A nanobody against an actinomycete peptidoglycan binding-like protein

A methionine, set among leucines on a helical surface, lay at the heart of the binding site on the target, a peptidoglycan binding-like domain-containing protein from Actinomycetes. All structures and outcomes here came from computation rather than measurement, so real binding may differ.

Target: MPLQSPLFVDDARLNACLVQDSAHVTQGSSGPHVAKIQLALLMIDGLAIDPAEIDAESYGASTASAVLAFKTARSILGPGQVTPDDIVGKRTVAALDAELLTKQSALDGIPQDYCGNENEAIA

Starting nanobody: QVQLQESGGGLVQAGGSLRLSCAGSGRTSSIVRMAWFRQAPGKEREFVSSIGLDDGKTVYRDSVKGRFTIARDNAANAVYLQMNSLKPEDTAVYYCAALDFYRYQYYWGQGTQVTVSS

Here is the predicted structure of the unmutated complex.
């Protein structure tokens, strides 16, 4: 499924993570897609990310640690992995998107969508 | 706009306690998390603790875990930071921050000074 949260839905770079391994986002990356990942981590789990990395839209050590913590808490693993890594791939970006939608529904206070994409009608 | 007012800072001896408060006003309906950051002279601003306003989930920097407790009062749009067993290295300006879900940014308070003397 394509990304659906308002933060992610129109970001071509993050949508590419759903279908292409080469589009994974990892340490050394920078740009608006990194800023969106950082915001999602902050909004969902409130994880510690250095303000300098946020200001620079840069996937540094603290962003990598936050991604690892997010994935560890949810047991998000890639094929053949036994422990999570600190990379945002298909499963991680989908999990972030789904949890952003859950927070949006709670803030809107009007749970209209429970079958697939009905949360789009709220957003 | 969200406006944040910190209070409760001051001078305290090592081993002592302080309670910081941060009251939010204005358009607070889309604030999903509130947090404390701190900045010591010559150092970068660093995360201390945060709490989710919807789920109550707390996060702490490792160096304060077990000594600091963050709590929320959603009816008052406020958060508190109880700081026990204070150490000189906890000396900093402490900033309250509120994360706005729809605007995708933190709003920041003015900061309150905490000084821990040996």
């Amino acid at each position: 499924m394509p990304l659906q949260s308002p933060l992610f839905v129109d970001d071509a770079r993050l949508n590419a993570c759903l279908v292409q391994d080469s589009a994974h986002v990892t340490q050394g990356s920078s740009g608006p897609h990194v800023a969106k990942i950082q915001l999602a981590l902050l909004m969902i789990d409130g994880l510690a990310i250095d303000p300098a990395e946020i200001d620079a839209e840069s996937y540094g050590a603290s962003t990598a640690s936050a991604v690892l913590a997010f994935k560890t808490a949810r047991s998000i693993l890639g094929p053949g992995q036994v422990t999570p890594d600190d990379i945002v791939g298909k499963r991680t970006v989908a999990a972030l998107d789904a949890e952003l939608l859950t927070k949006q529904s709670a803030l809107d206070g009007i749970p209209q969508d429970y079958c697939g994409n009905e949360n789009e009608a709220i957003a | 706009q969200v406006q944040l007012q910190e209070s409760g800072g001051g001078l305290v001896q090592a081993g002592g306690s302080l309670r910081l408060s941060c009251a939010g006003s204005g358009r607070t309906s889309s604030i999903v998390r509130m947090a404390w950051f701190r900045q010591a002279p010559g150092k970068e601003r660093e995360f201390v603790s945060s709490i989710g306003l919807d789920d109550g989930k707390t996060v702490y920097r490792d160096s304060v875990k077990g000594r600091f407790t963050i709590a929320r009062d959603n009816a008052a749009n406020a958060v508190y930071l109880q700081m026990n067993s204070l150490k000189p290295e906890d000396t900093a300006v402490y900033y309250c921050a509120a994360l706005d879900f729809y605007r995708y940014q933190y709003y920041w308070g003015q900061g309150t000074q905490v000084t821990v003397s040996s």

Residues are numbered sequentially along each chain, not by an antibody scheme. The methionine was the target's Met43, covered by Leu99, Phe101 and Tyr104 from the binder's CDR3 loop. Each mutant was built on the running best, initially the starting design, and compared with it.

Lys57Tyr replaced a CDR2 lysine that formed a salt bridge with the target's Asp45. For this mutant, predicted binding deteriorated. The tyrosine only grazed Asp45, and losing the charge pair was the likely cost.

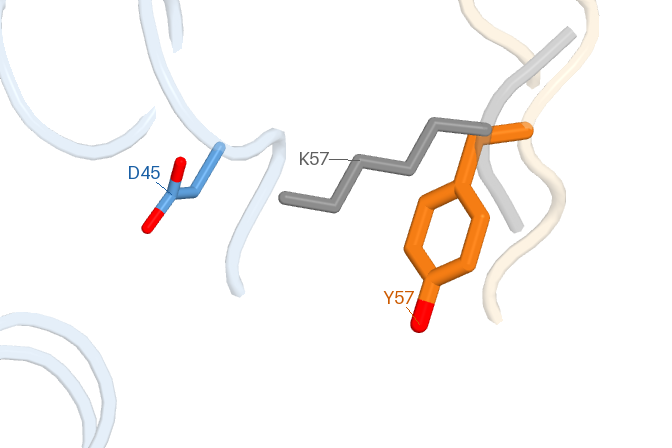
Lys57Tyr beside target Asp45, with the old side chain gray, the new one orange and the target's residues blue. Throughout, dashed lines are the polar contacts of just the one model drawn; the description keeps to bonds found in a majority of the models.

Gln105Leu changed a CDR3 residue that had no lasting contact with the target. The modelled hold was neither tighter nor looser, so glutamine stayed. The pose shifted, but leucine found no partner either, which probably explained the indifference.

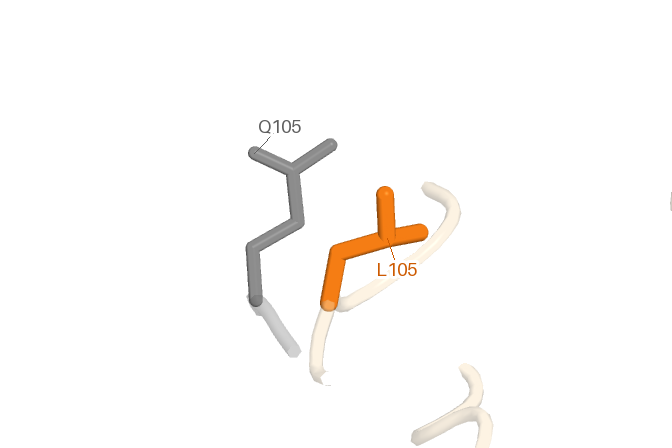
Gln105Leu, with no target residue near enough to draw.

Asp55Glu/Phe101Tyr altered a CDR2 aspartate without a steady partner and the CDR3 ring that lay against the target's Met43, Leu100, Lys103, Gln104 and Leu107. Relative to the running best, the pair reduced predicted binding. Glu55 brushed Lys103, while Tyr101 kept the ring's contacts and added a hydrogen bond to the Leu100 backbone. However, the binder shifted and its Tyr102 lost a hydrogen bond to target Asp108. That loss may have outweighed the gain, though neither substitution could be blamed alone.

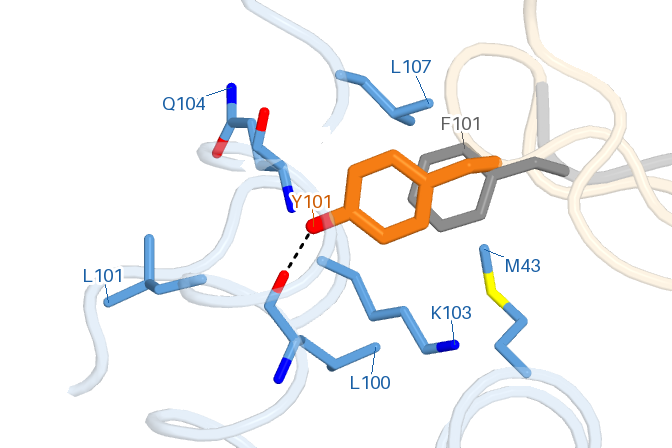
Phe101Tyr among target Met43, Leu100, Lys103, Gln104 and Leu107.

Arg33Lys exchanged positive side chains in CDR1, where the arginine rested on the target's Gly46. Predicted binding deteriorated sharply, and the mutant could not be placed reliably on the target. Lysine's compact charge may have suited this spot less than arginine's flat, spread-out one, but there were no dependable contacts to confirm it.

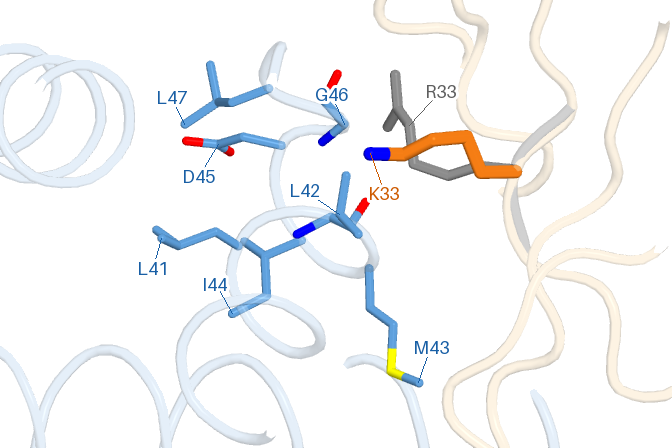
Arg33Lys overlaid on the earlier pose, near target Leu42, Met43, Asp45 and Gly46.

Leu99Phe enlarged a CDR3 side chain that nestled against the target's Leu42 and Met43. The computed hold became looser. The binder adopted a different pose, with the ring on Leu39 and Leu42 and off Met43, suggesting that it was too bulky for the space leucine had filled.

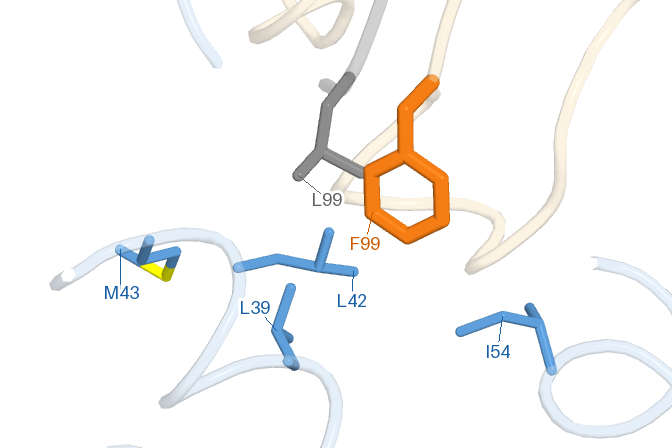
Leu99Phe with target Leu39, Leu42, Met43 and Ile54.

Asp55Tyr put an aromatic ring at the CDR2 position where aspartate had no regular partner. This greatly reduced predicted binding, leaving no trustworthy pose. No lost contact accounted for it; the aspartate may have supported the loop's shape or offered a useful charge near target Lys103.

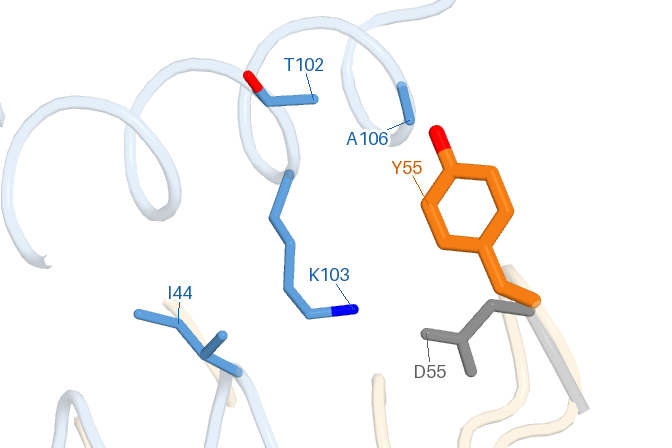
Asp55Tyr overlaid on the earlier pose, near target Ile44, Thr102, Lys103 and Ala106.

Tyr106Phe removed the hydroxyl from a CDR3 ring that only skimmed the target's Leu42. Predicted binding improved, and this mutant became the running best. In a shifted pose, Phe106 settled onto Leu42, while the binder's Tyr102 and Tyr104 gained hydrogen bonds to the backbones of target Asp108 and Leu7, respectively. A wholly nonpolar ring probably sat more comfortably against leucine and helped seat the rest of the loop.

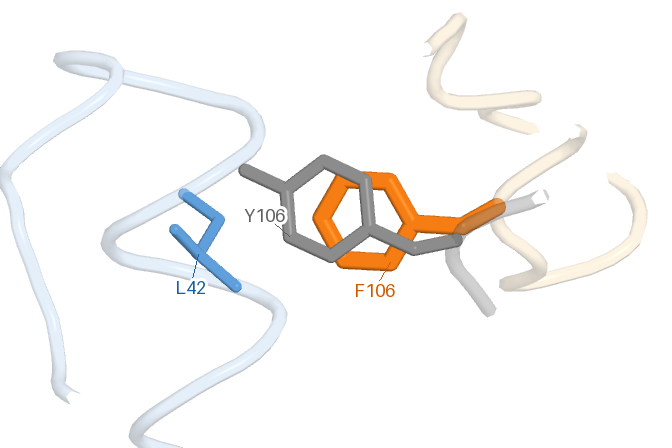
Tyr106Phe beside target Leu42.

Thr28Lys/Val59Gly changed a CDR1 threonine with a backbone hydrogen bond to the target's Asp113, and a CDR2 valine in faint contact with Asp45 and Gly46. The modelled hold was about as tight as before, and the pair was not kept. Lys28 grazed Cys115, Gly59 grazed Gly46, and a shift brought the binder's Lys57 near the like-charged target Arg74. Both positions seemed peripheral, although opposing effects could have cancelled.

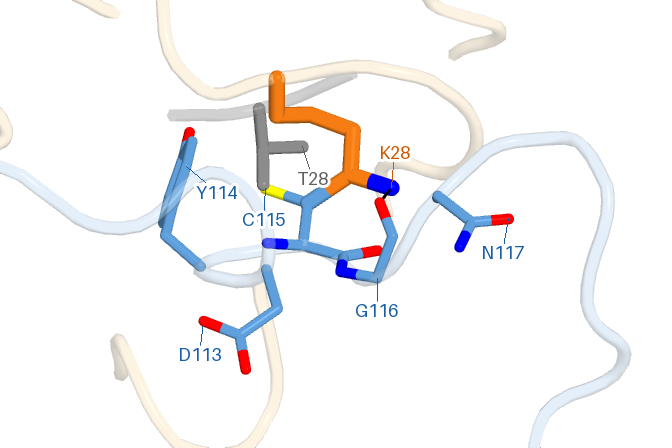
Thr28Lys near target Asp113, Tyr114, Cys115 and Asn117.

Asp54Trp replaced the CDR2 aspartate that formed a salt bridge with the target's Lys103. Predicted binding fell steeply, and no credible placement emerged. Tryptophan could not pair with the lysine's charge, and its bulk may have added crowding.

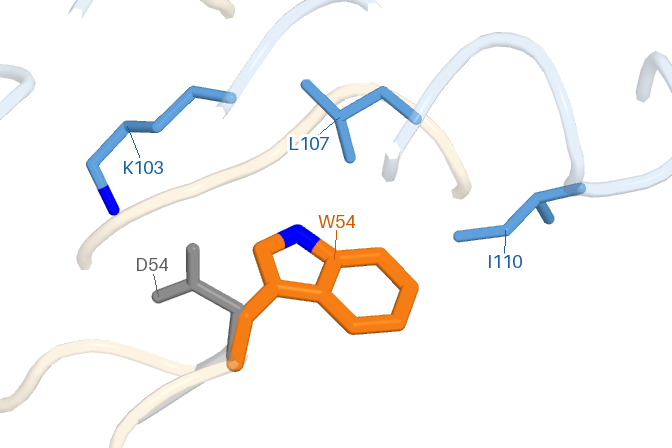
Asp54Trp overlaid on the earlier pose, near target Lys103, Leu107 and Ile110.

Asp55Tyr was then tried on the Phe106 background, where the aspartate lightly touched the target's Lys103. Predicted binding deteriorated, though less severely than before. The pose shifted and the tyrosine made no sustained contact, so it apparently offered nothing in exchange for the small acidic side chain.

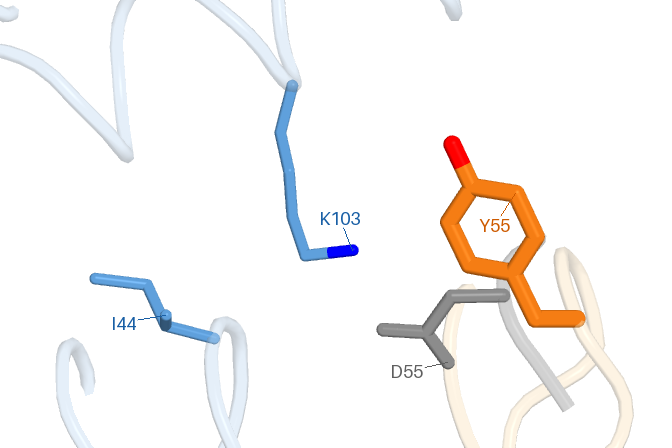
Asp55Tyr near target Ile44 and Lys103.

Thr28Val/Asp55Phe made two binder residues nonpolar: the threonine with its backbone hydrogen bond to target Asp113, and the aspartate that brushed Lys103. The computed hold loosened. Neither new side chain engaged the target consistently. The result fitted a dislike of rings at position 55, but the valine's share could not be separated.

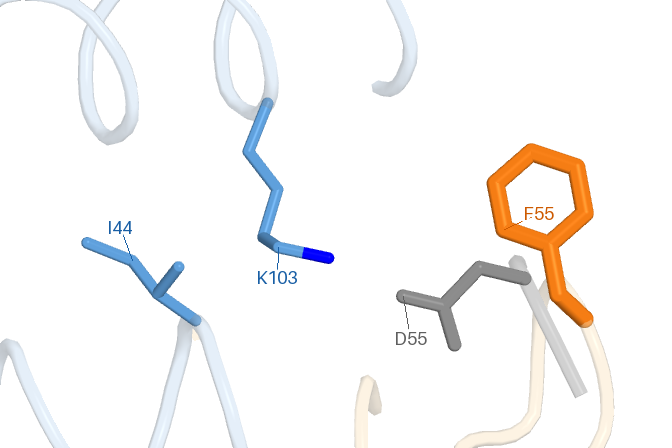
Asp55Phe near target Ile44 and Lys103.

Thr28His changed that CDR1 threonine alone, again starting from the backbone hydrogen bond to target Asp113. It did essentially nothing to predicted binding and was set aside. Histidine had no stable partner, while the binder's Phe106 gained contact with the target's Ile54. The hydrogen bond therefore seemed dispensable, or at least easily offset.

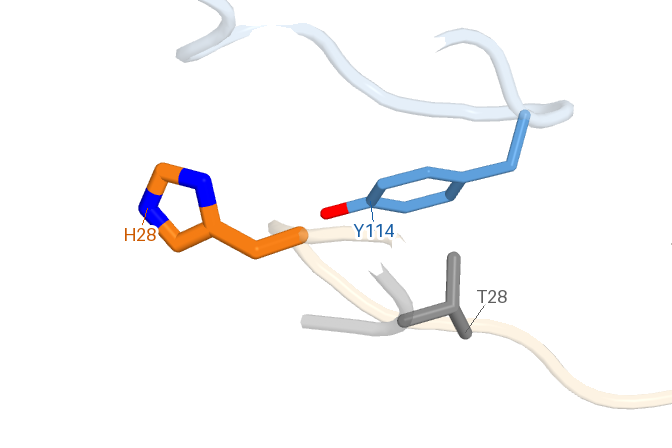
Thr28His near target Tyr114, with the old binder overlaid on the new pose.

Arg33Leu put a shorter, uncharged side chain in place of the CDR1 arginine lying on the target's Gly46. Predicted binding improved, and the substitution joined Phe106 in the running best. The pose shifted, with leucine still resting on Gly46. Together with the lysine result, this suggested that the position favored nonpolar packing and gained little from a positive charge, which is costly to shield from water.

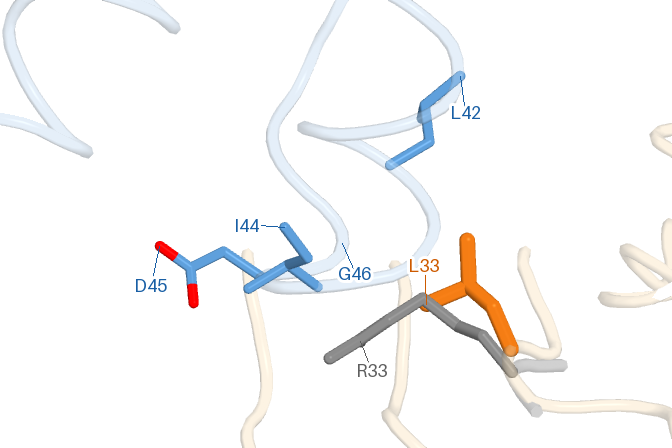
Arg33Leu near target Leu42, Ile44, Asp45 and Gly46.

Arg27Ser/Tyr104Ile replaced a CDR1 arginine that just reached the target's Asn117, and the CDR3 tyrosine that lay on Leu7 and Met43 and hydrogen-bonded to the Leu7 backbone. The modelled hold became much looser, with no dependable pose. Isoleucine lacks both the ring's reach and its hydroxyl, making it the likelier cause, but neither substitution was tested alone.

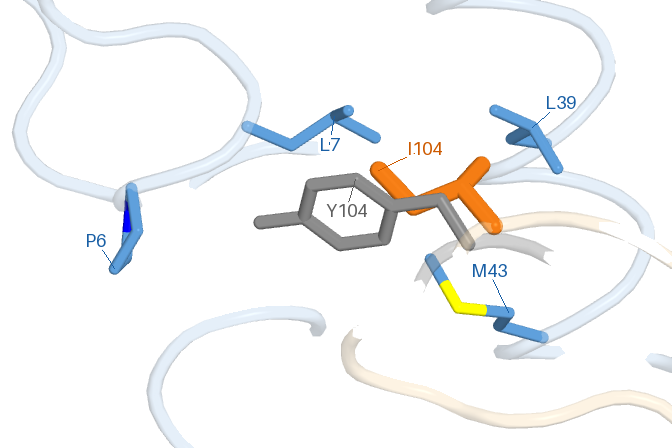
Tyr104Ile overlaid on the earlier pose, near target Pro6, Leu7, Leu39 and Met43.

Ser29Phe/Met34Asp changed two CDR1 residues: a serine in glancing contact with the target's Leu107, Ile110, Gln112 and Asp113, and a methionine with no steady target contact. The pair improved predicted binding and was carried forward. Phe29 pressed against Leu107, Ile110 and Gln112, while Asp34 remained unengaged; the pose shifted and the binder's Val32 lost contact with Lys103. The ring plausibly covered nonpolar surface that serine could not, although no mutant isolated its effect.

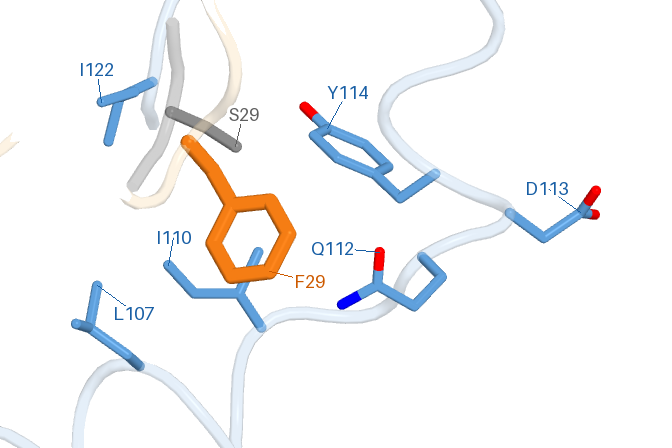
Ser29Phe near target Leu107, Ile110, Gln112 and Asp113.

The best design overall carried Ser29Phe/Arg33Leu/Met34Asp/Tyr106Phe. It was predicted to bind far better than the start, with a confidently modelled interface.

Final nanobody: QVQLQESGGGLVQAGGSLRLSCAGSGRTFSIVLDAWFRQAPGKEREFVSSIGLDDGKTVYRDSVKGRFTIARDNAANAVYLQMNSLKPEDTAVYYCAALDFYRYQFYWGQGTQVTVSS

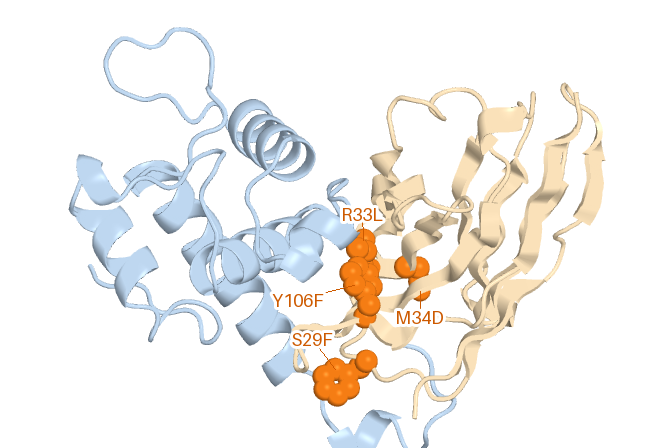
The final complex, with the target pale blue, the binder pale orange and the side chains that differ from the start as orange spheres.

The predictions favored a closely fitted nonpolar core. The binder's Leu99 covered target Leu42 and Met43, Phe106 met Leu42, Leu33 met Leu42 and Gly46, and Val32 met Met43. Phe101 spanned Met43 and the helix from Leu100 to Leu107, and Phe29 extended the coverage to Ile110 and Gln112. Tyrosines suited positions that combined packing with hydrogen bonds, Tyr102 at target Leu107 and Asp108, and Tyr104 at Leu7.

Around that core, the predictions favored complementary charge, with binder Asp54 facing target Lys103 and lysine retained at 57, where it had initially paired with Asp45. Untested contacts completed the site, including binder Ser50 at the Gly46 backbone, framework Phe37, Glu44, Arg45 and Phe47 on target Ala48, Pro51 and Ala52, and Arg61 paired with Asp50. Binder positions 28 and 105 appeared tolerant. The models argued against lysine at 33 and aromatic rings at 54, 55, 57 or 99 and, less certainly because they came in pairs, against tyrosine at 101 or isoleucine at 104.